The site to be covered on this AA1-like domain-containing protein from Eurotiales poses a mixed chemical problem. A tryptophan sits on a strand among mostly polar neighbors, including a lysine and an aspartate on loops, so a binder has to bury a large aromatic ring while finding partners for the charges and hydrogen-bonding groups around it.

The target sequence is: MQFTNTAALACALFSSIGLAAPRESAWGSVATVQLANDHSGANANVNIPVDGEKRSVQELWGHTAVAEHGLVFASSTQLTAFKQTTSCTFTKGDKVEATLNAQKTWASFGGVVDLCDAYIVCECDL

The starting design, a helical minibinder of 79 residues, is: DKEIIRKFKRIEEKAEKEDPSAMDDLGKLLDDMVKSGVPGAQRMKDMFEEFQERMKGSFKALARFANHLRQYYLIFLAQ

This is the structural model for those sequences.
Amino acid sequence: MQFTNTAALACALFSSIGLAAPRESAWGSVATVQLANDHSGANANVNIPVDGEKRSVQELWGHTAVAEHGLVFASSTQLTAFKQTTSCTFTKGDKVEATLNAQKTWASFGGVVDLCDAYIVCECDL
Amino acid sequence: DKEIIRKFKRIEEKAEKEDPSAMDDLGKLLDDMVKSGVPGAQRMKDMFEEFQERMKGSFKALARFANHLRQYYLIFLAQ
């Protein structure tokens, strides 16, 4: 269902067929993702394109407050700015470490973990 | 509304001062929000239950978490 009026989209919960309000596609947007080491108090936000591309956590956060000696330590993560259809997933090998989206915008890693070998992918979850 | 936002901020401030009541206050606020049918409250409560299980009661973590939930609630108010 298409709306050409930006003001109407800002206020609209509707559809000609009774569907919920249109959710804007996150493709091409930027999500802000925080890693936090809640034991040390260190945290850092990184802007990640929502494009489905796999990105190294070490490359993204390796120069931030959560990094020590090139290793990235975090106990939790959160989405701080994002479009509602954004989904970001941290992986280490084949294991999913955490998934963030509009339904769950904060997640624990279950203690302080080393994420230098981890990856993040942000994509549209339509 | 503004009262819920104020309660989140007070809980964050309590956690920053290491007030032991901060954790229970957050739980009660979320329970009240769920009972009142506040949109997104059950999702916030689910995240809080994970926080309680995994974060071992760190006051720094609690303050950051309370602030995050306040921002999350503001998203629902803006819709």

All structures and binding outcomes here are computed predictions, not measurements.

At the start, the target's Trp106 is surrounded by the binder's Met47, Glu50 and Phe51 from helix 3, Met55 from the following loop, and Phe65 from helix 4. Binder Glu50 and Arg64 form salt bridges with target Lys104 and Asp38, respectively. Each round makes one edit to the running best, the top-ranked design so far, and only improvements are carried forward.

## Round 1: H68F

The predicted effect of H68F on binding is severely detrimental. Binder His68, on helix 4, lies against target Gln78 and Thr105 and hydrogen bonds to both, including the Thr105 backbone. Phenylalanine offers a ring without the nitrogens those bonds need, which may be why the variant finds no reliable docking position.

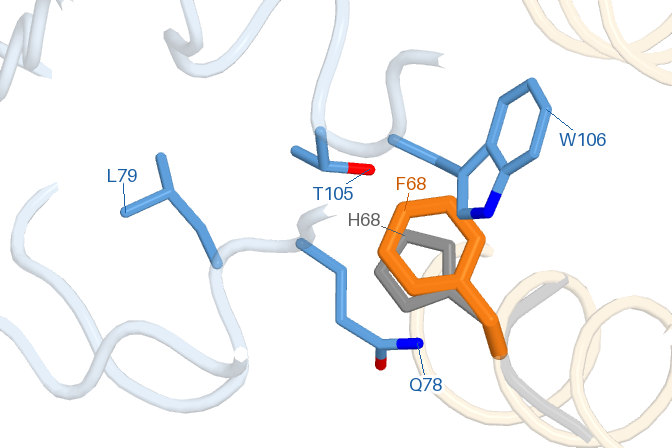
H68F overlaid on the earlier pose, with the old side chain in gray, the new one in orange, and target Gln78, Leu79, Thr105 and Trp106 in blue. Only one of the repeated predictions is pictured each time, with dashes for its possible hydrogen bonds; the description keeps to bonds found in a majority of the models.

## Round 2: E50I

For binding to the target, E50I is predicted to be very harmful. Besides pairing with target Lys104, binder Glu50 rests on Trp106 and Ser108 and hydrogen bonds to the Ser108 backbone. Isoleucine can supply neither polar interaction, and the binder's placement becomes uncertain.

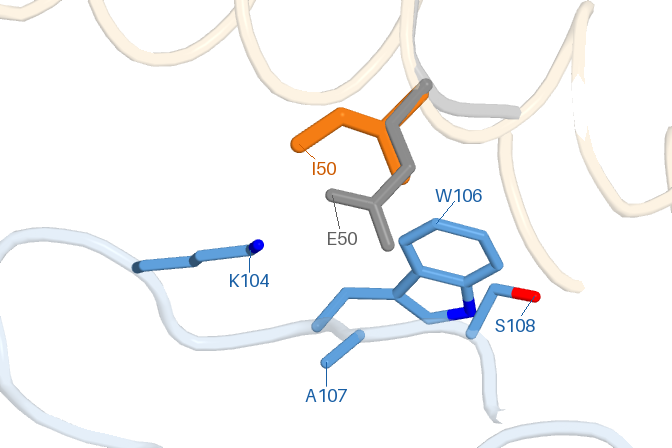
E50I superimposed on the earlier pose, beside target Lys104, Trp106 and Ser108.

## Round 3: H68S

Owing to H68S, the modelled complex weakens greatly, and no trustworthy arrangement emerges. Serine can hydrogen bond, but it is probably too short to span target Gln78 and Thr105 as histidine does.

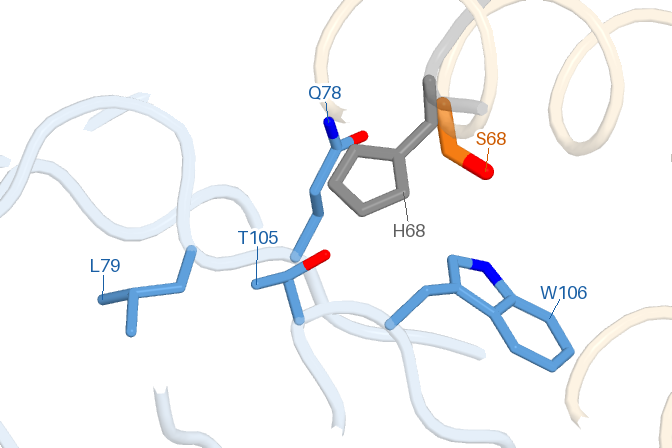
H68S with target Gln78, Leu79, Thr105 and Trp106.

## Round 4: E50D

E50D yields a binder expected to grip the target far less firmly than the running best, with no well-defined binding mode. Aspartate keeps the charge but is one methylene shorter. I infer that the carboxylate needs glutamate's reach to meet both target Lys104 and the Ser108 backbone.

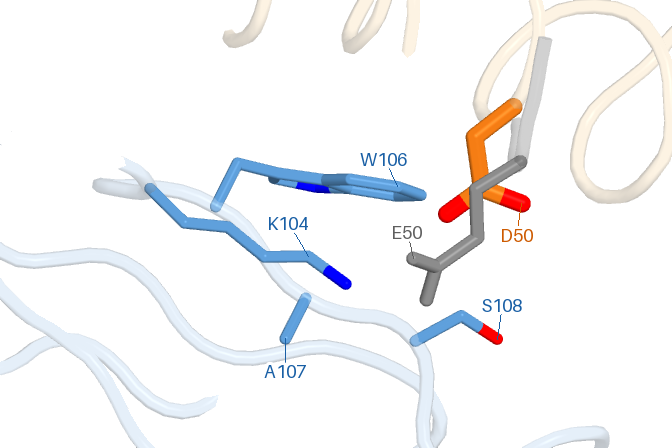
E50D with target Lys104, Trp106 and Ser108.

## Round 5: K60E

K60E is predicted to make the binder neither tighter nor looser than the running best. Binder Lys60, on helix 4, only grazes target Ser40 and Gly41, while the glutamate settles against Gly41. Neither neighbor is charged, which may explain why reversing the charge matters so little. The edit is not kept.

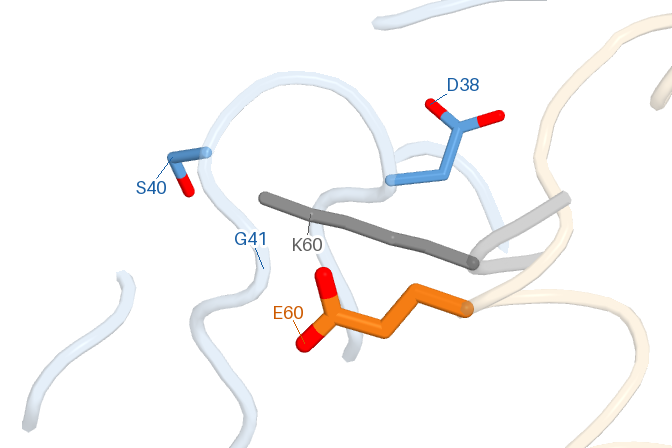
K60E near target Asp38, Ser40 and Gly41.

## Round 6: M47T

The computed effect of M47T on binding is strongly detrimental. Binder Met47 lies along target Lys104, Thr105 and Trp106, whereas the threonine variant cannot be placed with confidence. A short, branched, partly polar side chain presumably cannot cover that stretch as flexible methionine does.

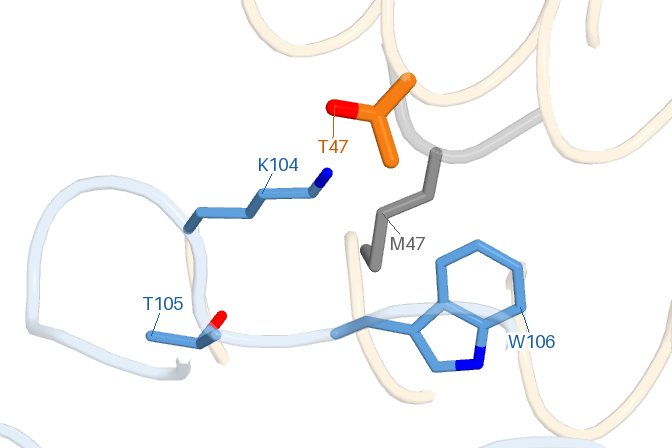
M47T beside target Lys104, Thr105 and Trp106.

## Round 7: F51Y

For predicted binding, F51Y is very harmful. Binder Phe51 leans on target Trp106, and a single added hydroxyl leaves the docking unresolved. The ring tip may have no room for it, or no hydrogen-bond partner to repay its burial.

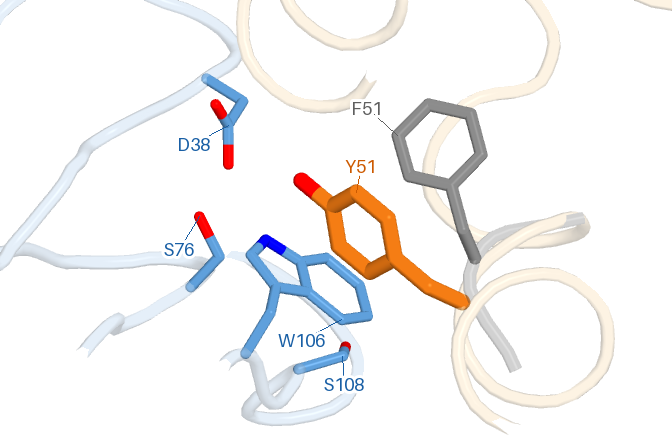
F51Y overlaid on the earlier pose, among target Asp38, Ser76, Trp106 and Ser108.

## Round 8: E50L

Owing to E50L, the complex is predicted to weaken sharply, and it has no dependable geometry. Leucine suits a helix better than isoleucine does, so poor helix formation is unlikely to be the common cause at this position. Losing glutamate's polar links to target Lys104 and Ser108 is more plausible.

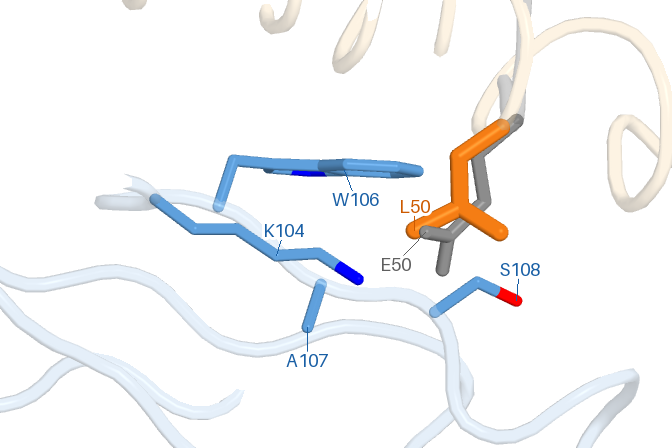
E50L placed on the earlier pose, with target Lys104, Trp106 and Ser108.

## Round 9: R54H

R54H yields a binder predicted to grip the target much more firmly than the running best. Binder Arg54, at the end of helix 3, touches target Ser108; histidine keeps that contact and adds Gly110. A compact ring may sit more snugly against these small residues than a long, mobile, charged chain. This variant replaces the starting design as the running best.

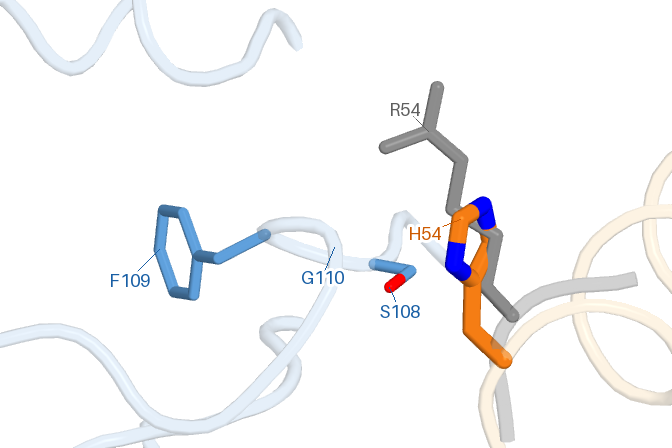
R54H with target Ser108, Phe109 and Gly110.

## Round 10: F65V

F65V is expected to make the design a far looser binder than the running best. Binder Phe65 is helix 4's contribution to the cluster around target Trp106, and with valine there is no convincing bound position. The smaller side chain probably leaves a gap beside the indole.

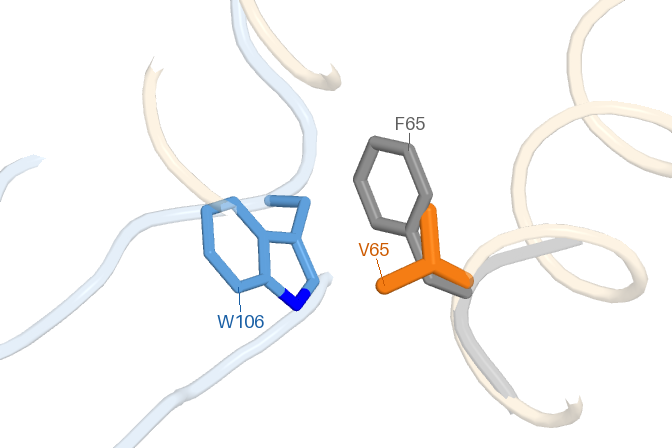
F65V superimposed on the earlier pose, next to target Trp106.

## Round 11: H68N

The modelled effect of H68N on binding is severely detrimental. Asparagine still touches target Gln78 and hydrogen bonds to it, but loses all of histidine's contacts with Thr105. This suggests that satisfying Gln78 is insufficient, and that histidine's value lies in engaging both residues at once.

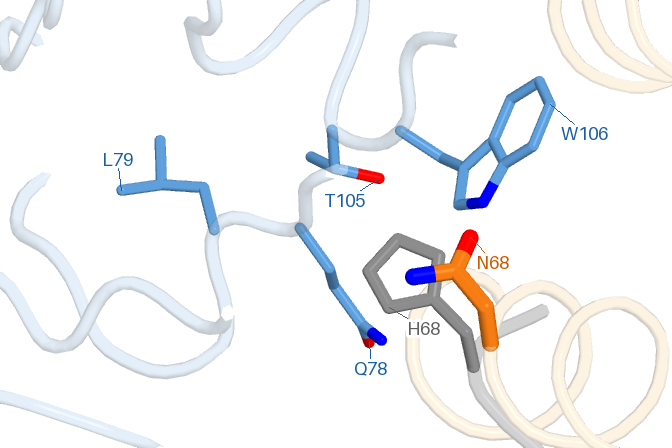
H68N with target Gln78, Leu79, Thr105 and Trp106.

## Round 12: M55K

For binding to the target, M55K is computed to be very harmful. In the running best, binder Met55 contacts target Asp38, Ser75 and Trp106. Lysine holds no consistent contact, although binder His54 gains a hydrogen bond to target Ser108. The cost may come from placing a charge beside the nonpolar cluster.

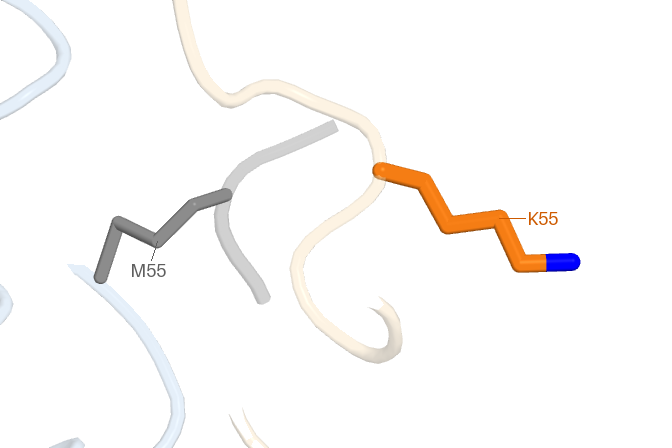
M55K, with the old binder overlaid on the new pose and no target residue near enough to draw.

## Round 13: R43N

Owing to R43N, the predicted complex strengthens. Arginine and asparagine at this helix 3 position both rest against target Gln103, so the contacts do not explain the gain. R43N joins R54H in the running best.

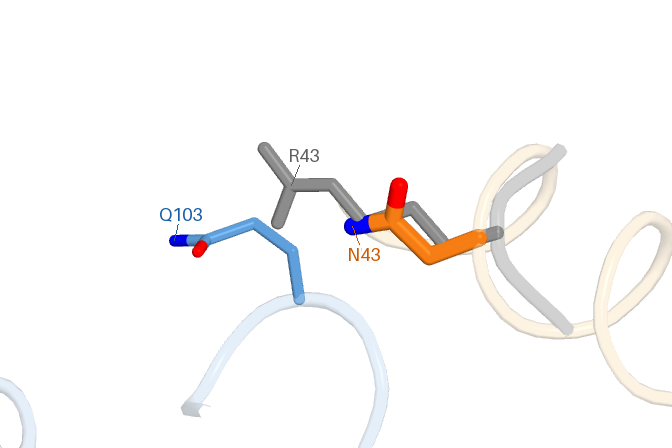
R43N beside target Gln103.

## Round 14: F76N

F76N yields a binder modelled to grip the target more firmly than the running best. Neither side chain at this helix 4 position makes a lasting contact with the target. Nearby, however, binder Tyr72 now touches target Gln103 and hydrogen bonds to its backbone, and binder Gln79 meets target Gln84. The benefit therefore looks indirect, perhaps from the end of the helix seating differently. The edit is carried forward.

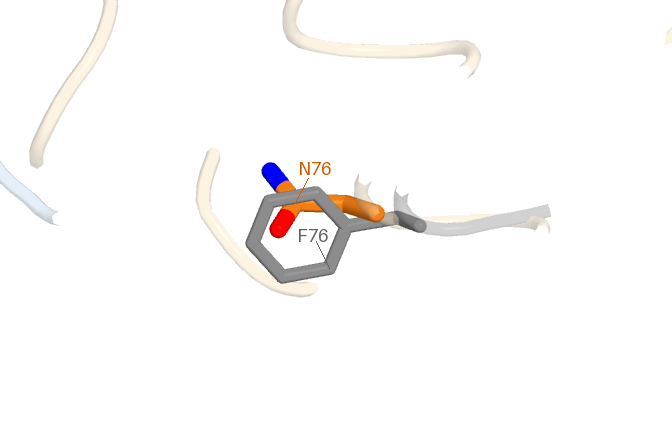
F76N, with no target residue close enough to show.

## Round 15: M47Q

M47Q is predicted to make the binder much looser than the running best. Glutamine stays against target Lys104 and hydrogen bonds to the Thr105 side chain and the backbones of Gln103, Thr105 and Trp106. But methionine's packing against Thr105 and Trp106 is gone, and binder Tyr72 lets go of target Gln103. The new bonds may merely replace bonds to water, so that, as with threonine, the lost nonpolar cover goes uncompensated.

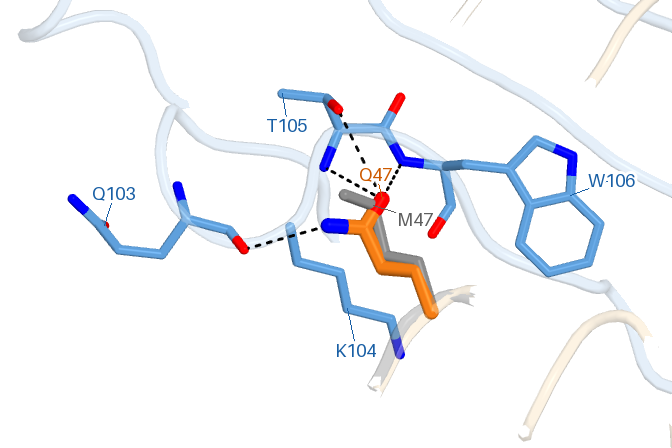
M47Q, with the old binder overlaid on the new pose, beside target Gln103, Lys104, Thr105 and Trp106.

## Round 16: M55Y

The predicted effect of M55Y on binding is about neutral, and the edit is not kept. Tyrosine gives up methionine's contacts with target Asp38, Ser75 and Trp106 and makes no stable ones of its own. Those contacts thus seem dispensable, which points to charge as the likelier problem with lysine here.

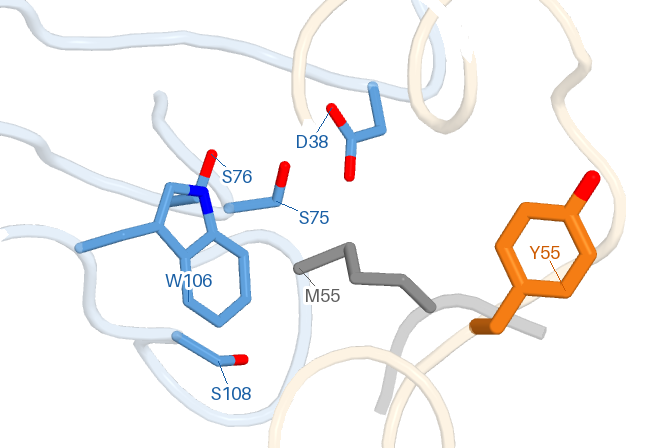
M55Y with target Asp38, Ser75, Ser76, Trp106 and Ser108.

## Round 17: H68F

For binding, H68F is predicted to be harmful on the current running best. This time phenylalanine has a modelled position, against target Thr105 and Trp106, but histidine's hydrogen bonds are absent. Binder Met47 also loses target Thr105, binder Tyr72 its bond to the target's Ala102 backbone, and binder Ile75 its contact with target Phe82. The penalty is milder than in round 1, possibly because the retained edits help hold the complex together.

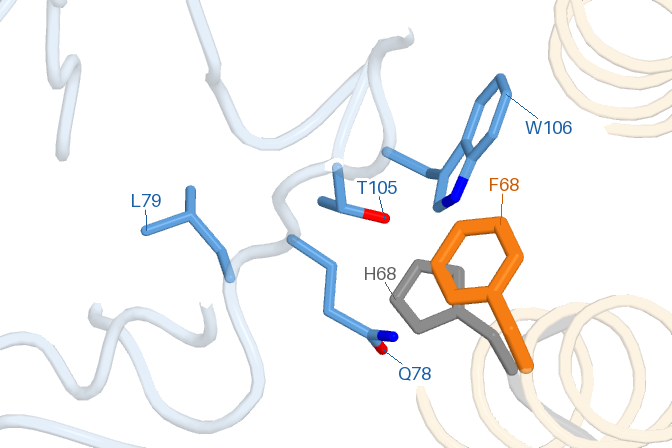
H68F with target Gln78, Leu79, Thr105 and Trp106.

## The final design and what the target wants

The best design overall is R43N/R54H/F76N, from round 14. It is predicted to bind far better than the start, and its interface is modelled with confidence.

Its sequence is: DKEIIRKFKRIEEKAEKEDPSAMDDLGKLLDDMVKSGVPGAQNMKDMFEEFQEHMKGSFKALARFANHLRQYYLINLAQ

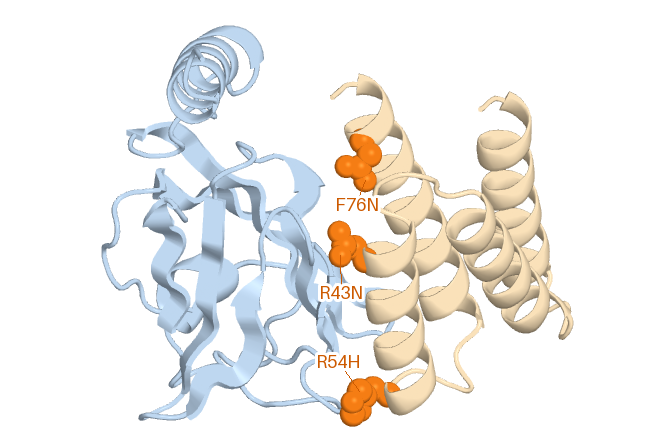
The whole final complex, with the target in pale blue, the binder in pale orange, and the R43N/R54H/F76N side chains as orange spheres.

The predictions favor a substantial nonpolar cover for target Trp106, with methionine at binder position 47 and phenylalanines at 51 and 65. Every smaller or more polar replacement tried at those positions fares badly, even one that adds hydrogen bonds.

Around that core, they favor polar side chains of just the right reach: binder Glu50 for target Lys104 and the Ser108 backbone, and binder His68 for target Gln78 and Thr105. Shorter polar substitutes and hydrophobic ones are both best avoided there. Binder Arg64, Tyr72 and Ile75 extend the interface to target Asp38, the Ala102 to Thr105 loop and Phe82, though no edit tests them directly.

The predicted gains lie at the margins, with histidine at binder position 54 and asparagine at 43 and 76, each smaller than the residue it replaces. Binder position 60 tolerates either charge, while position 55 accepts methionine or tyrosine but disfavors lysine.